# Substitutions in a nanobody against an actinomycete Ig-like domain-containing protein

## The starting design

The starting design was a 122-residue nanobody (VHH) modelled against an Ig-like domain-containing protein from Actinomycetes. Structures and binding outcomes alike were computed, with no affinity measurements behind them.

Target sequence: MTAWHAYRARWRGADYTASPEPHALELWVRLRRTDPADGFEEVEPGCHVRTVPFGECESLHFVTVVCRWRGEPFQVHGERDGRLLLEYLGGSVLTARRLGLDRVERGVYRCWANRDEVDEMREEAVPVGP

Starting nanobody sequence: DVQLVESGGGSVQAGGSLRLSCAASGRTSSLALMAWFRQAPGKEREFVVAILWPGGITSYADSVKGRFTISVDNAKDTVYLQMNSLKPEDTAVYYCAAAERLRSNLGNMDYWGLGTQVTVSS

Predicted starting complex, target first:
Amino acid sequence: MTAWHAYRARWRGADYTASPEPHALELWVRLRRTDPADGFEEVEPGCHVRTVPFGECESLHFVTVVCRWRGEPFQVHGERDGRLLLEYLGGSVLTARRLGLDRVERGVYRCWANRDEVDEMREEAVPVGP
Amino acid sequence: DVQLVESGGGSVQAGGSLRLSCAASGRTSSLALMAWFRQAPGKEREFVVAILWPGGITSYADSVKGRFTISVDNAKDTVYLQMNSLKPEDTAVYYCAAAERLRSNLGNMDYWGLGTQVTVSS
């Protein structure tokens, strides 16, 4: 399984793939793991979940996969048939045009690129709370 | 800091539609969520809808599910609230709000707009 973006929560000293869940004015976090654990309910094979109050989480980050393509910074959104769906992070309209990127909406430029044309692929985590 | 300006309020007959806008300016790249709240005279402010960043997760109050839709134009730093099938009980001042970090209490937002009046007559 390749997750190109996800929330990651630290709860009771362990890290989990997470999903924030607003319940009216209270924020909860749905934690996910592949193996069984006490307090987690299996919702499908290989997926066990537990929803906890956000206040119990030590941290929450949004994690993306980033890379460089043709010397410019991109976020990876997906993969199909050996190609990656890339979104430009550099902020230059002139650069986006020079690279031949598709303008999906104002300020958003994307393309499909061969996986072997990218480098410096890594996770990037941005804190979003608490 | 961040400034929020609502627009699009007005008067409409029951069953009608309105579209509210919330334009954000300033250091908007630091925001983790934006939300709409509303307050009718003599009542407490109530949650309407939130959109969490990043990831675009949305959550609607039960009273508006299926009738209201939140959307975002990132290039304009603007959030929209499409309100369909409006009812007299939707009459309120609608406030746009934003926060730089996710929090346990979503009503404790960092930034608030001045509000825009929505009036729905029967």

Numbering runs sequentially along each chain rather than following an antibody scheme. The nanobody's CDR3 made backbone-to-backbone hydrogen bonds through L102, S104 and L106 with target V128, L27 and L25, respectively. Binder S104 and R101 also hydrogen-bonded to the backbone of target G55 and P130. In CDR2, L52, P54, I57 and S59 covered target Y7, P20, P22 and F62, while framework residues F37 and F47 lay against the target loop containing A24 and L25.

Each round introduced nanobody substitutions into the template, the best design up to that point.

## Round 1: R103W+N105I

The nanobody carrying R103W+N105I fell far short of the template in predicted binding. In CDR3, R103 had only grazed target L27 and F54, and N105 target L25. The variant could not be placed reliably, so its contacts offered no explanation. Both substitutions put hydrophobic groups at positions that may have faced mostly solvent.

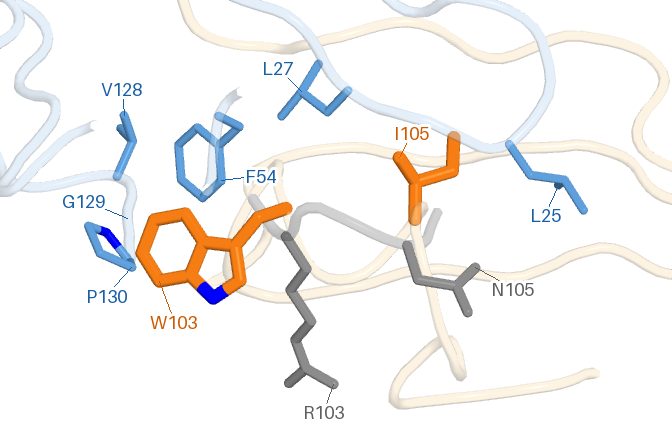
R103W+N105I overlaid on the earlier pose near target L25, L27 and F54, with old side chains gray, new ones orange and target residues blue. Dashes in these pictures mark polar contacts in a single prediction; the text follows the consensus of the predictions, so the two can differ.

## Round 2: L52N+S104D

For L52N+S104D, computed affinity dropped sharply, and no dependable pose emerged. In the template, CDR2 residue L52 had rested on target P20 and P22, and S104 had bonded to target L27 and G55. Asparagine probably suited the nonpolar proline rings poorly, and aspartate cannot donate a hydrogen bond as the serine hydroxyl can.

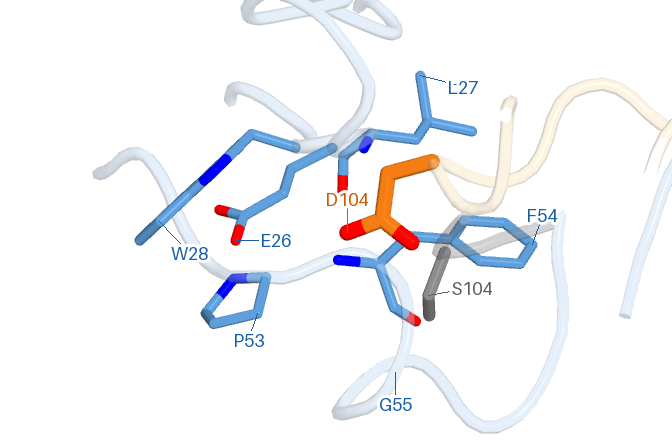
S104D overlaid on the earlier pose near target L27, F54 and G55.

## Round 3: S59D+L106V

According to the prediction, S59D+L106V made the nanobody much worse at holding the target. S59 had hydrogen-bonded to the backbone of target P22, and L106 had covered target L25 and L27. The variant's position was uncertain. A charge beside the target backbone, a shorter hydrophobic side chain, or both could have been responsible.

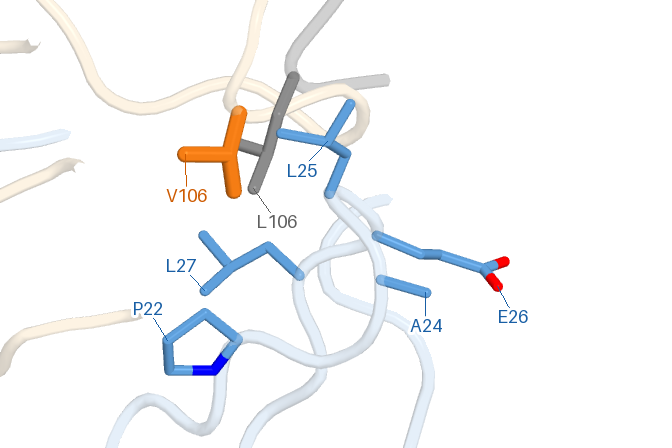
L106V beside target P22, L25 and L27.

## Round 4: L33R+P54Y

Modelled binding after L33R+P54Y was far poorer than that of the template. L33 in CDR1 had made no persistent target contact, whereas P54 had met target F62 and formed a backbone hydrogen bond to target Y7. Without a trustworthy pose, any effect of the new charge could not be separated from that of the tyrosine.

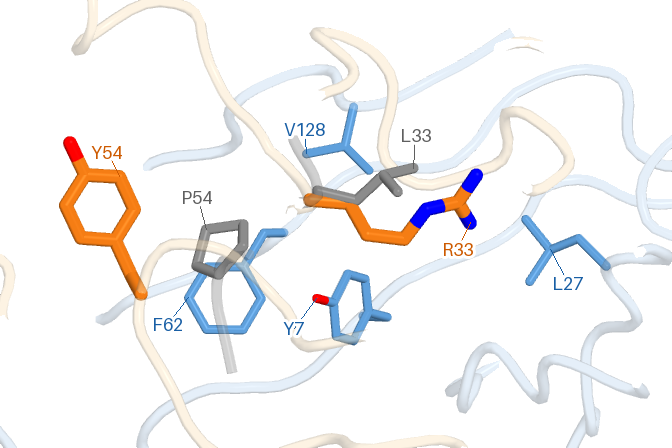
P54Y+L33R overlaid on the earlier pose near target Y7, L27, F62 and V128.

## Round 5: I57P+G107Y

The I57P+G107Y variant was predicted to bind much more loosely than the template. I57 had lain against target Y7 and P20, and G107 had just reached target L25. No convincing complex was obtained. Proline may have distorted the CDR2 backbone, and tyrosine may have been too large for the space beside target L25.

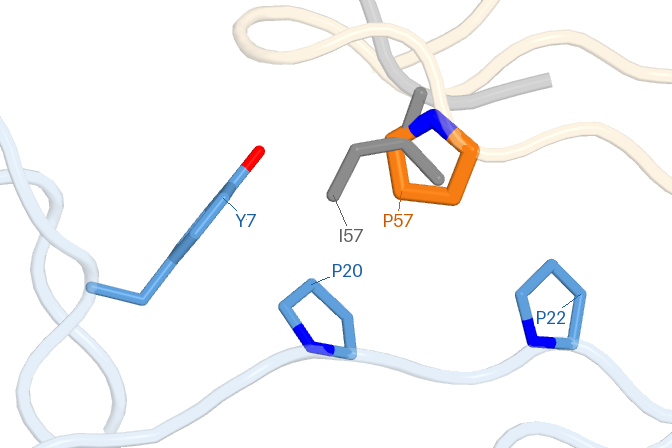
I57P beside target Y7, P20 and P22.

## Round 6: L33V+G107A

With L33V+G107A, the nanobody outperformed the template in predicted binding. V33, like L33, had no lasting target contact, but A107 settled against target L25, which glycine had only brushed. The added methyl group plausibly filled a small gap, although an indirect contribution from V33 could not be excluded. Binder R101 lost its hydrogen bond to target P130, and L102 its contact with target F54. This variant became the template.

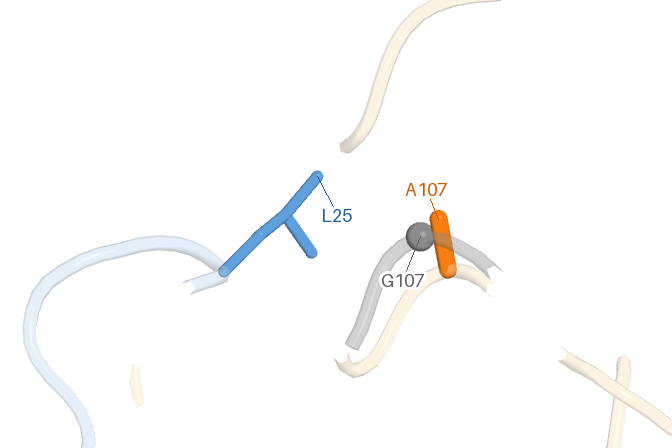
G107A beside target L25.

## Round 7: P54F+L102V

For P54F+L102V, computed affinity rose. Binder F54 retained the backbone hydrogen bond to target Y7 and the contact with target F62, and also reached target V128, suggesting that the larger ring covered more of this hydrophobic patch. V102 kept the backbone bond to target V128 while its side chain contacts moved from target L27 to L60 and V128.

Binder R101 regained its bond to target P130, although L52 and L106 lost contact with target P22. Both substitutions were carried into the new template.

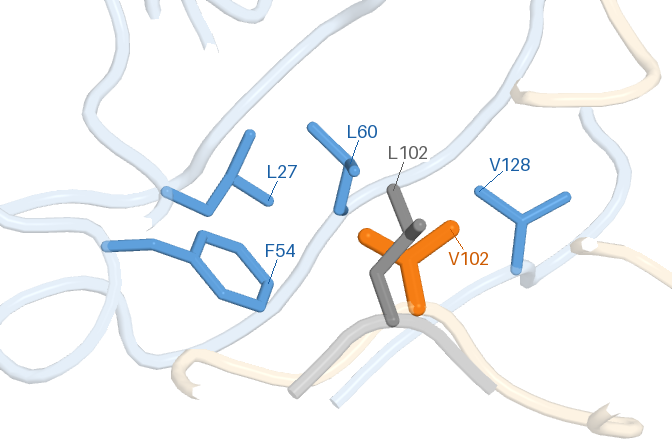
L102V among target L27, F54, L60 and V128.

## Round 8: A32L+N105V

The prediction indicated that A32L+N105V greatly weakened the nanobody's hold, and the pose shifted. CDR1 position 32 exchanged a glancing contact with target V128 for one with target Y7, and position 105 moved from the edge of target L25 onto P130. Some contacts formed elsewhere, but binder F47, F54 and I57 lost those with target L25, V128 and P20, respectively. The rearrangement apparently cost more than it gained.

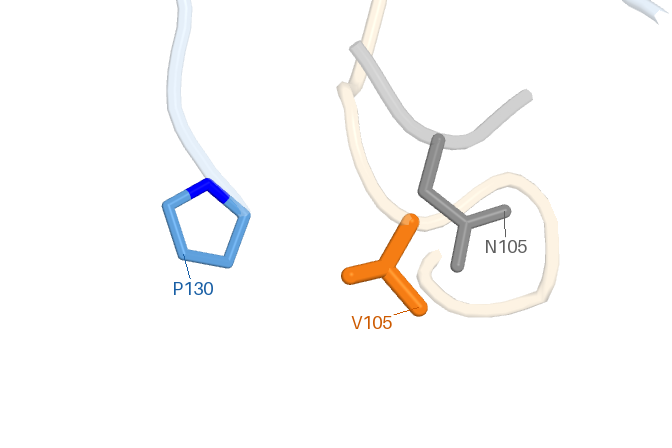
N105V near target P130, with the old binder overlaid on the new pose.

## Round 9: S104D+L106I

Predicted binding after S104D+L106I was worse than that of the template. Both positions kept their backbone hydrogen bonds, and I106 touched target P22 as well as L25. D104 and V102 gained contact with target F54, but the serine's bond to the backbone of target G55 disappeared. The added contacts seemingly did not compensate for exchanging a hydroxyl donor for a carboxylate.

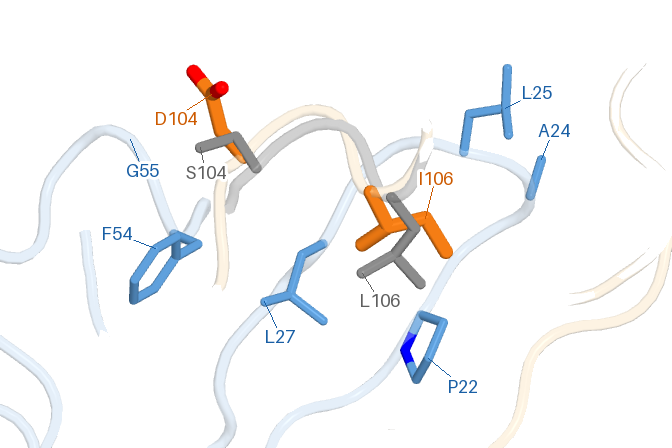
S104D+L106I near target P22, L25, L27, F54 and G55.

## Round 10: W53L+V102L

The W53L+V102L variant was expected to bind more tightly than the template. Neither tryptophan nor leucine at CDR2 position 53 engaged the target consistently. The restored L102 returned from target L60 and V128 to L27, preserving its backbone bond to V128, while binder R101 lost its bond to target P130. These contacts did not clearly explain the gain, which may have involved CDR2 conformation. The variant became the template.

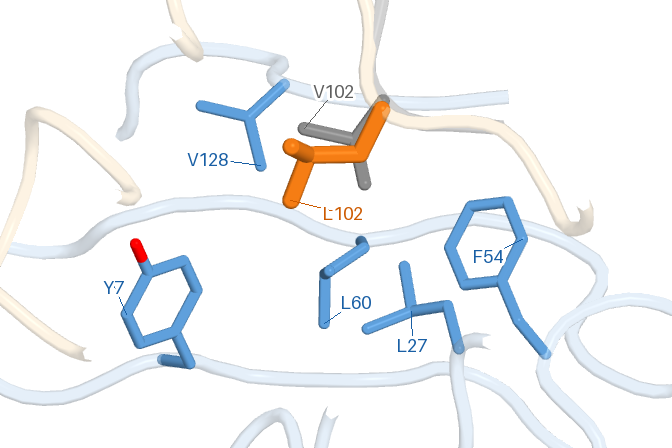
V102L among target L27, F54, L60 and V128.

## Round 11: L102Y+S104F

The nanobody bearing L102Y+S104F badly underperformed the template in predicted binding. L102 and S104 had anchored CDR3 to the backbone of target V128 and L27, and the variant had no reliable pose. Aromatic rings at these positions may have crowded the close approach that backbone pairing requires.

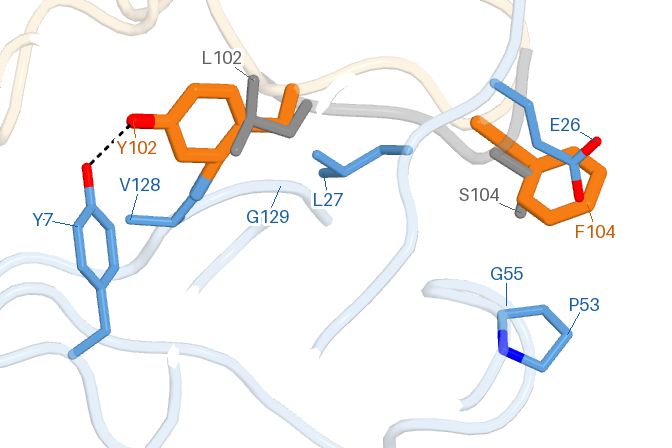
L102Y+S104F near target L27, G55 and V128.

## Round 12: S59F+L102R

For S59F+L102R, modelled affinity fell steeply, and the complex was poorly defined. In this template, S59 had sat against target P22 and A24, hydrogen-bonding to the A24 backbone, and L102 had contacted target L27. Phenylalanine lacks the serine hydroxyl, and arginine would bring a charge to a hydrophobic patch; either could have been costly.

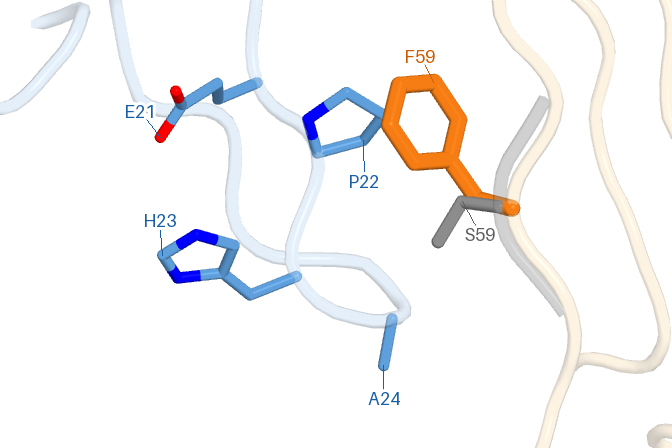
S59F overlaid on the earlier pose near target P22, H23 and A24.

## Round 13: S104F+L106V

By the prediction, S104F+L106V left the nanobody far less able to hold the target. F104 lay against target E26 without the serine's bonds to L27 and G55. V106 still touched target L25 but no longer paired with its backbone. Binder F37 and A107 also lost target L25, and S59 its bond to target A24. Despite new contacts from I57 and L102, the loss of backbone pairing probably dominated.

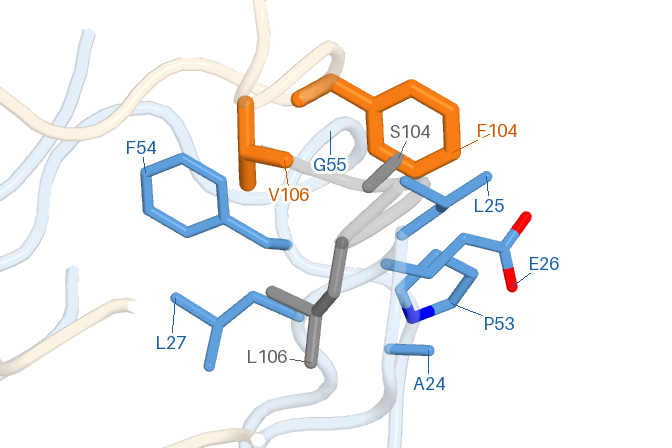
S104F+L106V near target L25, E26, L27 and G55.

## Round 14: L106G+A107L

Computed binding after L106G+A107L was weaker than that of the template. G106 kept the backbone bond to target L25 but had no side chain to cover it, while L107 touched L25 as alanine had. Binder A32 gained contact with target V128, but F37 lost target L25 and S104 lost its bonds to target L27 and G55. Moving the leucine along by one position apparently unsettled the neighbouring interface.

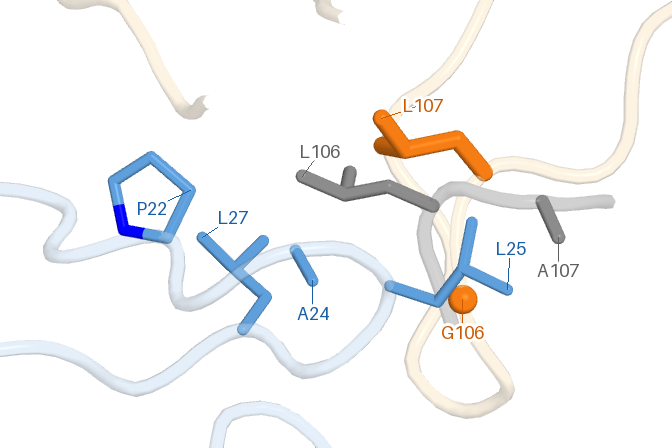
L106G+A107L near target P22, A24, L25 and L27.

## Round 15: I57Q+S104K

The I57Q+S104K variant was predicted to be a looser binder than the template. I57 had rested against target P20 and P22, whereas Q57 only skimmed these and target Y7. K104 retained the backbone bond to target L27 but lost the bond to G55. Binder F54 gained packing against target Y7, which seemingly did not offset these losses.

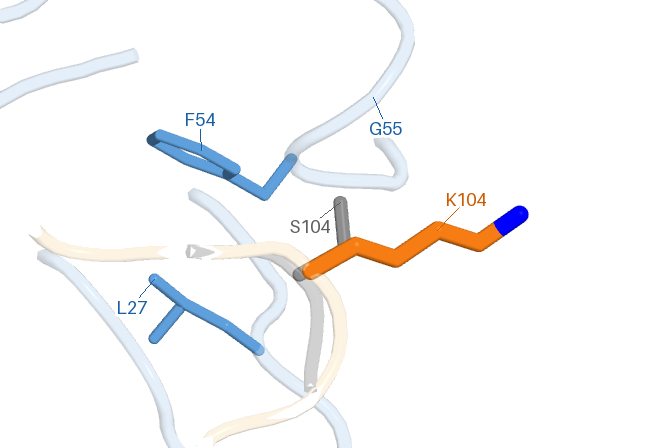
S104K near target L27, F54 and G55.

## Round 16: L52V+N105L

With L52V+N105L, predicted binding lagged far behind that of the template. The shorter V52 lost target P20 and only grazed Y7, while L105 remained marginal to target L25 and E26. Binder L102 gained contact with target V128, but F37, F47 and R101 lost contacts with target L25, A24 and V128, respectively. Valine may have lacked the necessary reach, and the added hydrophobic group at 105 found little to cover.

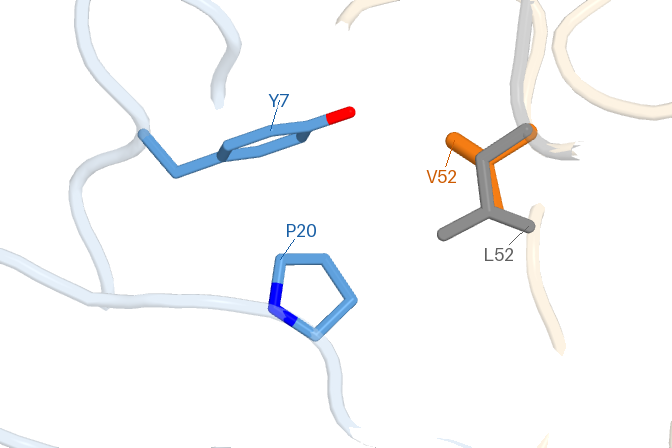
L52V near target Y7 and P20.

## The final design

The best design came from round 10 and differed from the start by L33V+W53L+P54F+G107A, position 102 having reverted to leucine. Its predicted binding was far better than that of the starting design, and its interface was modelled with confidence.

Final nanobody sequence: DVQLVESGGGSVQAGGSLRLSCAASGRTSSLAVMAWFRQAPGKEREFVVAILLFGGITSYADSVKGRFTISVDNAKDTVYLQMNSLKPEDTAVYYCAAAERLRSNLANMDYWGLGTQVTVSS

In this model, framework D73 formed a salt bridge with target R106, and N74 a hydrogen bond with target E105. Binder R101 contacted target V128 and bonded to the backbone of target P127.

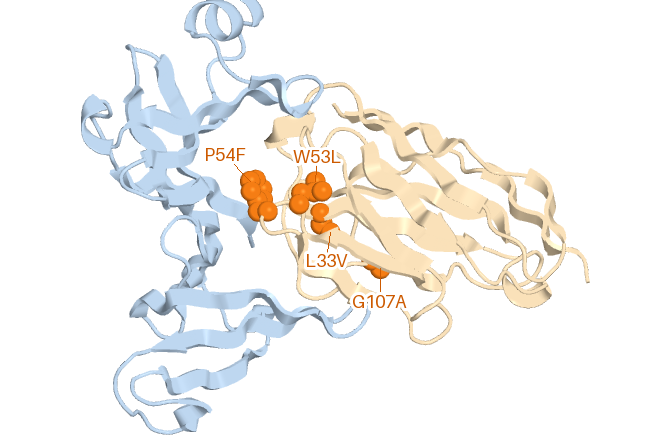
The final complex, with the target pale blue, the nanobody pale orange and side chains differing from the start as orange spheres.

## What the predictions favor at this site

The predictions favored a CDR3 paired with the target backbone at V128, L27 and L25 through binder positions 102, 104 and 106. Substitutions were always made in pairs, so preferences at single positions remain inferences. Position 102 suited leucine or valine, while variants with tyrosine or arginine fared poorly. Position 104 suited serine, which was small and could bond to target G55; aspartate, lysine and phenylalanine appeared only in variants predicted to be weaker.

Around target L25, the preferred arrangement was leucine at 106 and alanine at 107, supported by framework F37 and F47. In CDR2, it was phenylalanine at 54 against target F62 and V128, leucine at 52 and isoleucine at 57 over the target prolines, and serine at 59 beside the target backbone.

The predictions argued against bulky or charged replacements for either serine, polar replacements at 52 or 57, shorter side chains at 52 or 106, and large ones at 107. Every variant with a hydrophobic residue in place of N105 was also predicted to bind far worse. Overall, the models favored added hydrophobic contact where it left the backbone pairing intact.